# A nanobody on the helical face of a Streptomyces HNH protein

The surface this nanobody covers is mostly a helical stretch near the C-terminus of its target, an HNH endonuclease signature motif containing protein from Streptomyces. Nonpolar side chains lie among charged and polar ones there, flanked by a proline and an arginine from nearby loops. All structures and binding outcomes here are computed predictions, not measurements.

Target sequence: MADPALRYAELNARAERAVRDGKSHRPRSQGGQRLSRIAASRHAVLERSQGACENPRCPDPRYTSALGRNGSYLLEVDHIDDHAKGGADLPRAMIALCPNCHALKTRGTVSDSFRDLLRATALVRHQELLTKAR

Starting nanobody: QVQLQESGGGLVQAGGSLRLSCVASGRSISDDLMVWFRQAPGKERKFVAAIAGSATLYAESVKGRFTISRDNAKNTVHLQMNSLKPEDTAVYYCHSYDSRSGESYWGKGTQVTVSS

Folding the sequences together gives this model.
């Protein structure tokens, strides 16, 4: 588990499989299947983040790098866009933010420029890790 | 189905400048996230610059020297590279990504060689 690129690639593949399986199933317990899909993507994004806020303009991206009570980072994993059709629950469409930057994204005035910056950051990191894992 | 063609690479002396272009065909890339990556021999591919709408993002090693821009009328993204250094030697790749569809494409790359 020492190679973050390999771990991210595995978690991303798990998330893609879970999204594919969710589309092809008629779930009777969709809560469990949706939680599994969300969990894989959240784990991938947290692995990609390496404990740092992914907002490139965060004034202190590692302020929350101290592990939480159960070994978790104090980062919020969130969808970048509310209307992400196809891939909404995938790591490349999600971002890890510290509580301050998360509040700014959800409750602040969010410019198109800021959201574009988060999209670019998530994509860039996603592609770098997948390329390195090969 | 987008095809990306990079151009503008070549051999340049340290301190010189190059301007890379990435022309897209097949559809408009005006709403895509456009990224330049580079890969030096024996090294992993690394991020250089990205443009999304009006937002730009740069690798720390190129900030202040490289400028990414977009010409939507020509369906083209540019990378202006100034104050080039030997460590900028690499194949430069253009990458497009549509965040709504999840479609992405890579160009074939253009070689940049910076001699000391």
């Amino acid at each position: 588990m020492a190679d973050p690129a390999l771990r991210y690639a595995e978690l991303n593949a798990r998330a893609e499989r879970a999204v594919r399986d969710g589309k092809s199933h008629r779930p009777r317990s969709q809560g469990g299947q949706r939680l599994s899909r969300i969990a894989a993507s959240r784990h991938a994004v947290l692995e990609r983040s390496q404990g740092a806020c992914e907002n490139p303009r965060c004034p202190d991206p590692r302020y929350t790098s101290a592990l939480g009570r159960n070994g978790s980072y104090l980062l919020e994993v969130d969808h970048i866009d509310d209307h992400a059709k196809g891939g909404a629950d995938l790591p490349r469409a999600m971002i890890a933010l510290c509580p301050n930057c998360h509040a700014l994204k959800t409750r602040g005035t969010v410019s198109d420029s800021f959201r574009d910056l988060l999209r670019a950051t998530a994509l860039v990191r996603h592609q770098e890790l997948l390329t390195k894992a090969r | 189905q987008v095809q990306l063609q990079e151009s503008g690479g070549g051999l340049v002396q340290a301190g010189g400048s190059l301007r890379l272009s990435c022309v897209a065909s097949g559809r408009s890339i005006s709403d895509d996230l456009m990224v330049w990556f580079r890969q030096a021999p024996g090294k992993e591919r690394k991020f250089v610059a990205a443009i999304a709408g009006s937002a730009t993002l740069y690798a720390e090693s190129v900030k202040g020297r490289f400028t990414i821009s977009r010409d939507n009328a020509k369906n083209t993204v540019h990378l202006q590279m100034n104050s080039l250094k030997p460590e900028d030697t690499a194949v430069y790749y253009c990458h497009s990504y549509d965040s709504r569809s999840g479609e992405s494409y890579w160009g074939k790359g253009t070689q940049v060689t910076v001699s000391s």

Residues are numbered sequentially along each chain, not by an antibody scheme. Substitutions are always in the binder, and each mutant is built on, and compared with, the best design so far.

## CDR2 and the helix

The first mutant is T56D + L57Y. Binder T56 only grazes target L117, while binder L57 rests against target P56 and L117. With both introduced, predicted affinity falls sharply. No reliable binding pose emerges. A new charge and a bulky ring may both sit badly beside this nonpolar patch, but their effects cannot be separated.

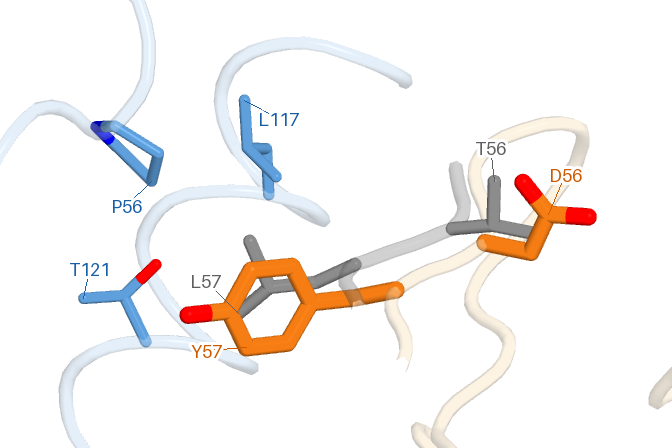
T56D + L57Y near target P56, L117 and T121, with old side chains in gray, new ones in orange and target residues in blue. Dashes in these pictures mark polar contacts in a single prediction; a bond that most other predictions lack is treated as absent in the text.

Next comes A52F + G53D. Binder A52 lies against target D116, which G53 just brushes. The pair is likely an improvement, and it becomes the best design so far. The pose shifts, and F52 lies across target R119, A120 and L123, while D53 sits near the like charge of target D116. Binder S54 gains a hydrogen bond to D116, and binder L33 and L57 reach target V124. Binder L33 leaves target R119, and F37 leaves target Q127. Covering more nonpolar surface plausibly helps, though neither substitution can take the credit alone.

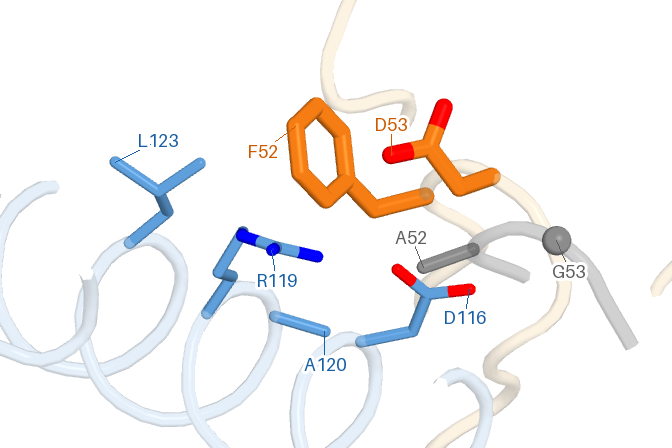
A52F + G53D beside target D116, R119, A120 and L123.

## The CDR loops around target L123

L33F + Y97L changes two loops. In CDR1, L33 touches target L123 and V124; in CDR3, Y97 touches target R92, H126 and Q127. The mutant is predicted to perform far below the best design so far, and has no dependable pose. Crowding at 33 or loss of the flat ring at 97 could be responsible.

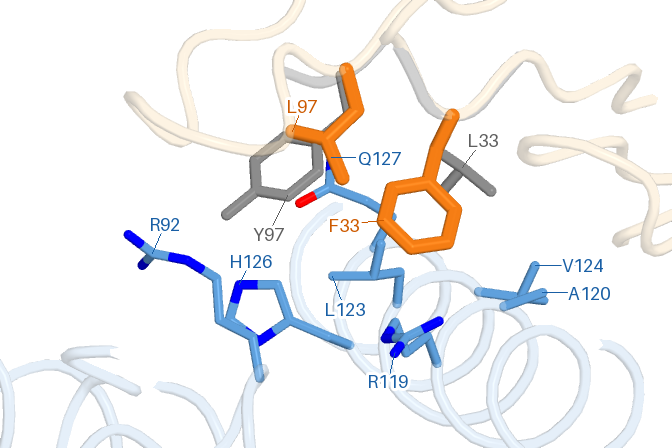
L33F + Y97L, laid onto the earlier design's pose, with target R92, L123, V124, H126 and Q127.

F52W enlarges the binder ring that covers target R119, A120 and L123. Due to this substitution, the modelled interaction is severely undermined. No convincing complex forms, which suggests that tryptophan's double ring is too large to lie against the helix here.

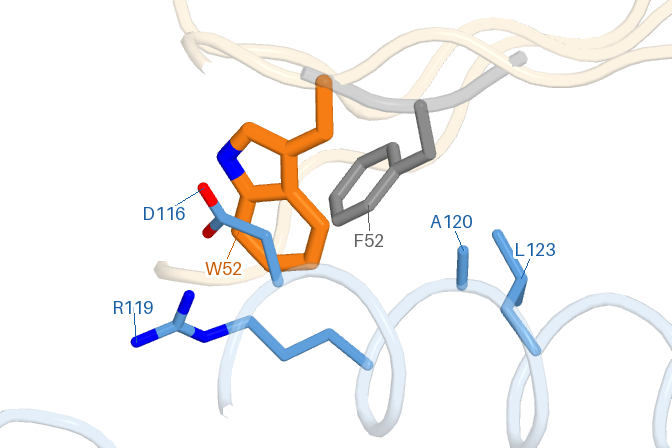
F52W near target D116, R119, A120 and L123.

Y97N replaces the tyrosine contacting target R92, H126 and Q127 with a short amide. In this mutant, the binder's hold is predicted to be much weaker, and its placement is uncertain. Asparagine can form hydrogen bonds, but probably lacks the reach and broad face needed to span these residues.

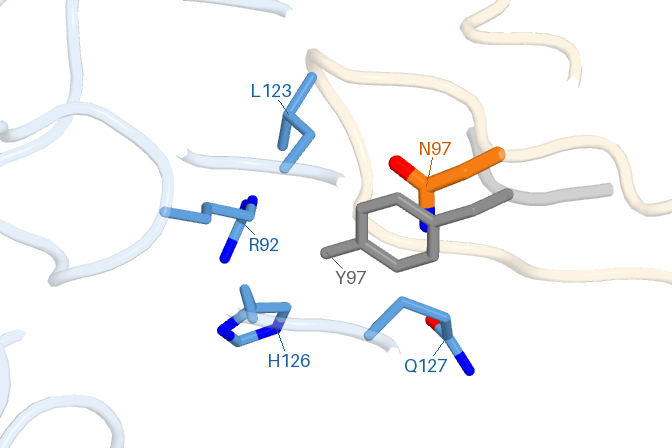
Y97N with target R92, L123, H126 and Q127.

F52Y + S104L adds a hydroxyl to the ring over target R119, A120 and L123, and enlarges a CDR3 serine that scarcely meets target Q127. With these introduced, computed affinity drops steeply. There is no trustworthy pose to inspect. The hydroxyl may not fit against the helix, but the leucine could equally be the cause.

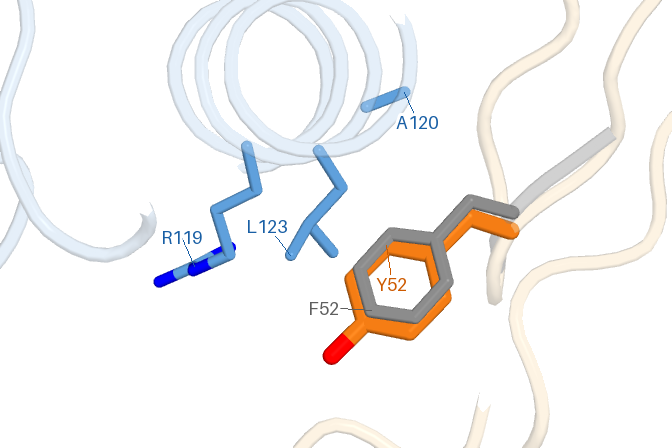
F52Y beside target R119, A120 and L123.

## CDR3 and CDR2 beside the target's loops

S99Q + R100E alters neighbours in CDR3. S99 touches target L123 and hydrogen-bonds through its backbone to target R92, which binder R100 only skims. The pair is likely a setback. Q99 keeps the backbone bond but loses L123, and E100 finds no lasting partner. Placing an acid near a target arginine does not guarantee a salt bridge.

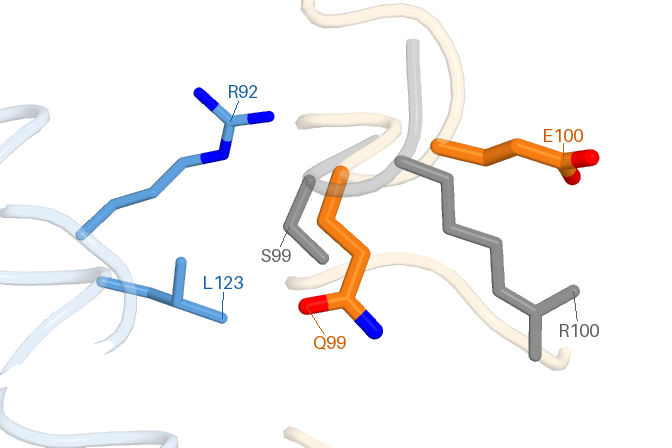
S99Q + R100E near target R92 and L123.

L57F changes a binder leucine that now nestles among target P56, L117, A120, T121 and V124. This mutant is expected to fall far short of the best design so far, and no clear pose is found. Phenylalanine is just as nonpolar, so shape is the likely problem: a rigid ring may not fit where branched leucine does. The earlier mutant containing L57Y is consistent with this.

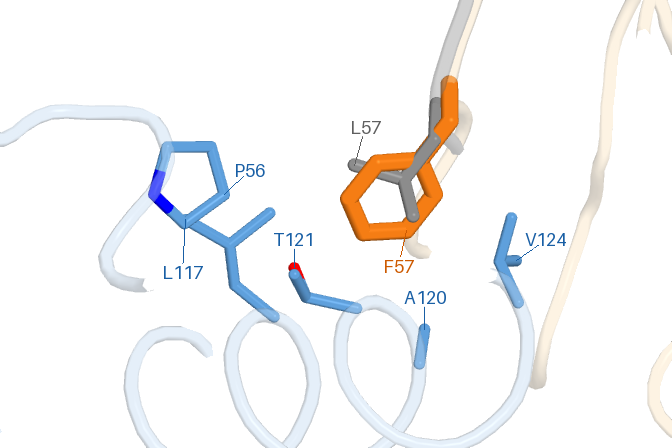
L57F among target P56, L117, A120, T121 and V124.

Y97W puts a larger aromatic in place of the tyrosine against target R92, H126 and Q127. The substitution badly undermines the predicted interaction, leaving no settled pose. Together with Y97N, this suggests that the site needs a particular size and shape, and that aromatic character alone is insufficient.

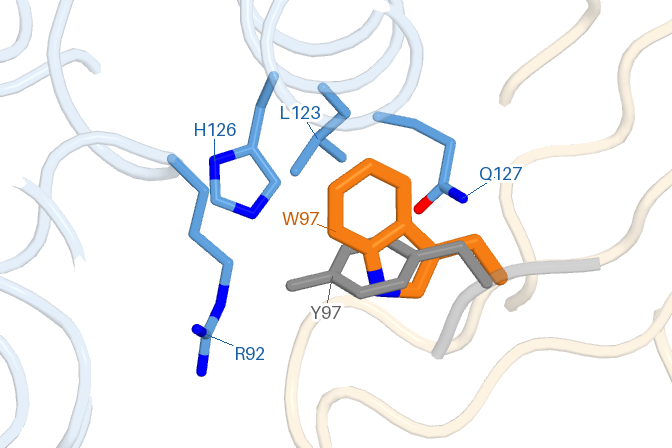
Y97W with target R92, L123, H126 and Q127.

S54Y replaces the CDR2 serine that hydrogen-bonds to target D116. In this mutant, the modelled hold on the target is far weaker, and the binder cannot be placed with confidence. Tyrosine also has a hydroxyl, but carries it much farther from the backbone, probably too far to make the same bond.

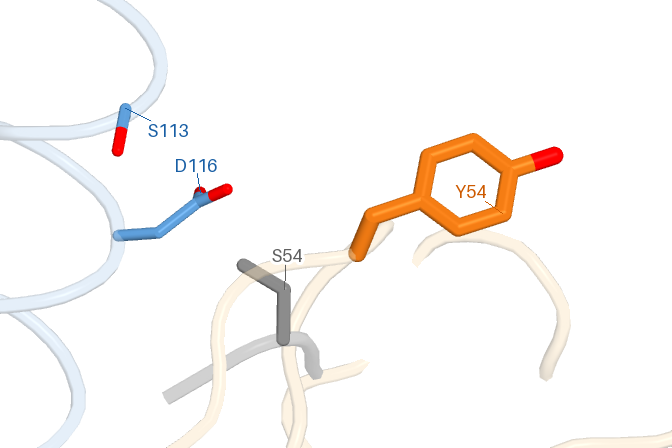
S54Y near target S113 and D116.

S99N revisits the serine that touches target L123 and bonds through its backbone to target R92. With it introduced, predicted affinity falls. N99 keeps L123 but loses the hydrogen bond, the reverse of Q99. Serine may be small enough to allow both contacts at once, whereas each amide manages only one.

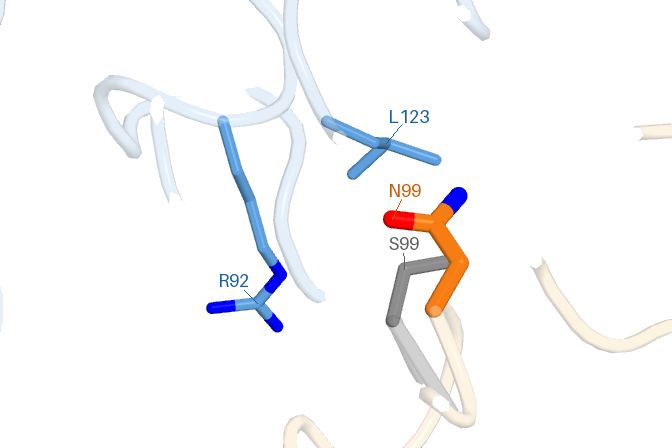
S99N between target R92 and L123.

## The helical face and its rim

F52H puts a smaller, more polar ring where phenylalanine covers target R119, A120 and L123. It is likely an improvement, and becomes the best design so far. H52 keeps A120 and L123 but no longer lies against R119, while binder L33 gains target Q127. A compact ring may cover the nonpolar spot without crowding its charged border, a reading that also fits the tryptophan and tyrosine mutants.

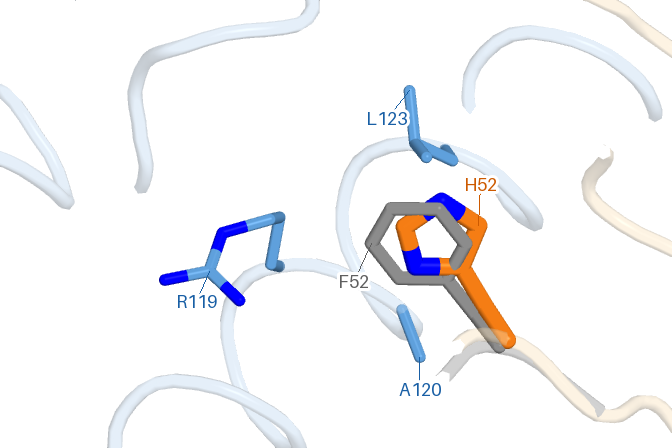
F52H beside target R119, A120 and L123.

D53G + Y97F removes two polar groups. Binder D53, still close to target D116, forms a salt bridge with target R119 in this design. Y97 lies against target R92, H126 and Q127 and hydrogen-bonds to H126. The mutant is predicted to perform about like the best design so far, which stays in place.

G53 makes no stable contact. F97 loses the hydrogen bond but keeps all three neighbours and adds target L123. Elsewhere, binder L33 loses target Q127 and binder L57 loses target P56. The ring at 97 seems to matter more than its hydroxyl, and attraction and repulsion at 53 may roughly cancel. The two substitutions could also be offsetting each other.

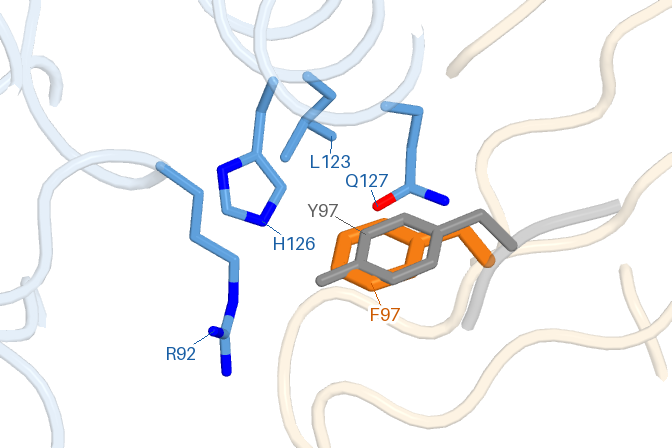
Y97F with target R92, L123, H126 and Q127.

L33Q + L57D makes two binder leucines polar. L33 touches target L123, V124 and Q127, and L57 touches target P56, L117, A120, T121 and V124. Due to the pair, the computed interaction is greatly weakened, with no credible pose. Burying an amide or an acid against mostly nonpolar surface costs hydration with little return, though the share of each is unknown.

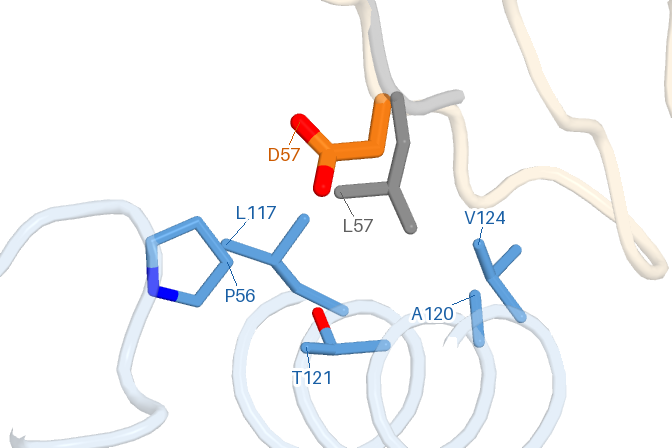
L57D, laid onto the earlier design's pose, among target P56, L117, A120, T121 and V124.

S104I puts a branched, nonpolar side chain in place of the serine that grazes target Q127. In this mutant, the binder's hold is predicted to be much weaker. I104 touches target R92, a new contact that does not explain the loss. As the mutant containing S104L also fared badly, bulk here may disturb how CDR3 sits.

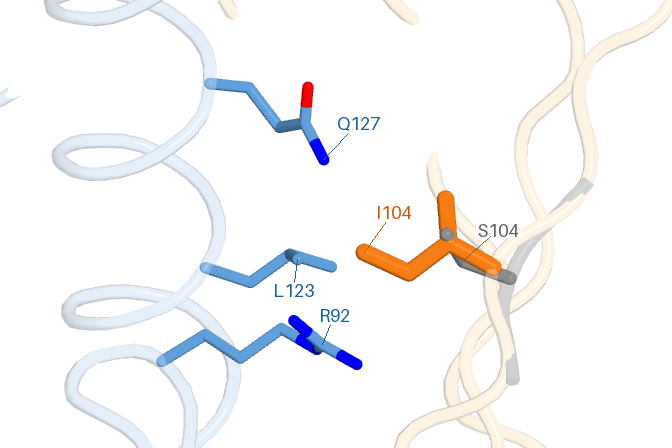
S104I, with the old binder laid onto the new pose, near target R92, L123 and Q127.

## The assembled interface

The best design overall carries A52H + G53D, reached through A52F + G53D and then F52H. It is predicted to bind far better than the starting nanobody, and its interface is modelled with confidence.

Final nanobody: QVQLQESGGGLVQAGGSLRLSCVASGRSISDDLMVWFRQAPGKERKFVAAIHDSATLYAESVKGRFTISRDNAKNTVHLQMNSLKPEDTAVYYCHSYDSRSGESYWGKGTQVTVSS

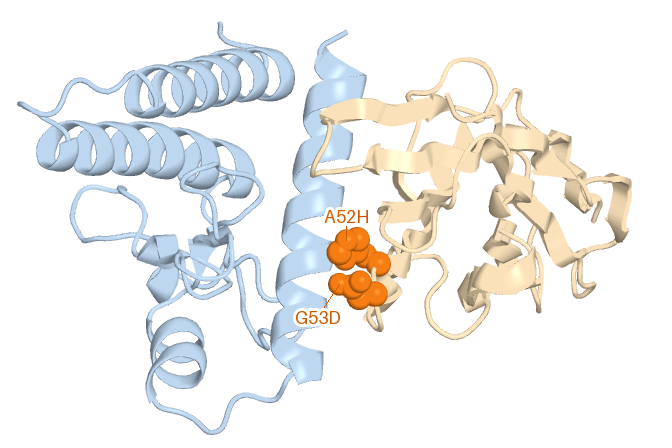
The whole final complex, with the target in pale blue, the binder in pale orange and side chains that differ from the start as orange spheres.

## What this target wants

The predictions favor closely fitted side chains over the target's nonpolar strip of L117, A120, L123 and V124. On the binder, that means leucine at 57, a compact ring at 52 (histidine ahead of phenylalanine), and probably leucine at 33, which was only changed in pairs. Binder 97 suits a six-membered aromatic ring against target R92, H126 and Q127, and its hydroxyl appears optional.

At the polar edges, the predictions favor serine at binder 54 for target D116, at 99 for target R92 and L123, and at 104. Binder D53 pairs with target R119 but may be dispensable. Framework residues F37, F47 and W106, never varied here, cover target V124, E128 and T131 between them.

The changes to avoid, by these predictions, are tryptophan at binder 52 or 97, asparagine at 97 or 99, rings at 54 or 57, bulk at 104, and polar replacements for the two leucines together.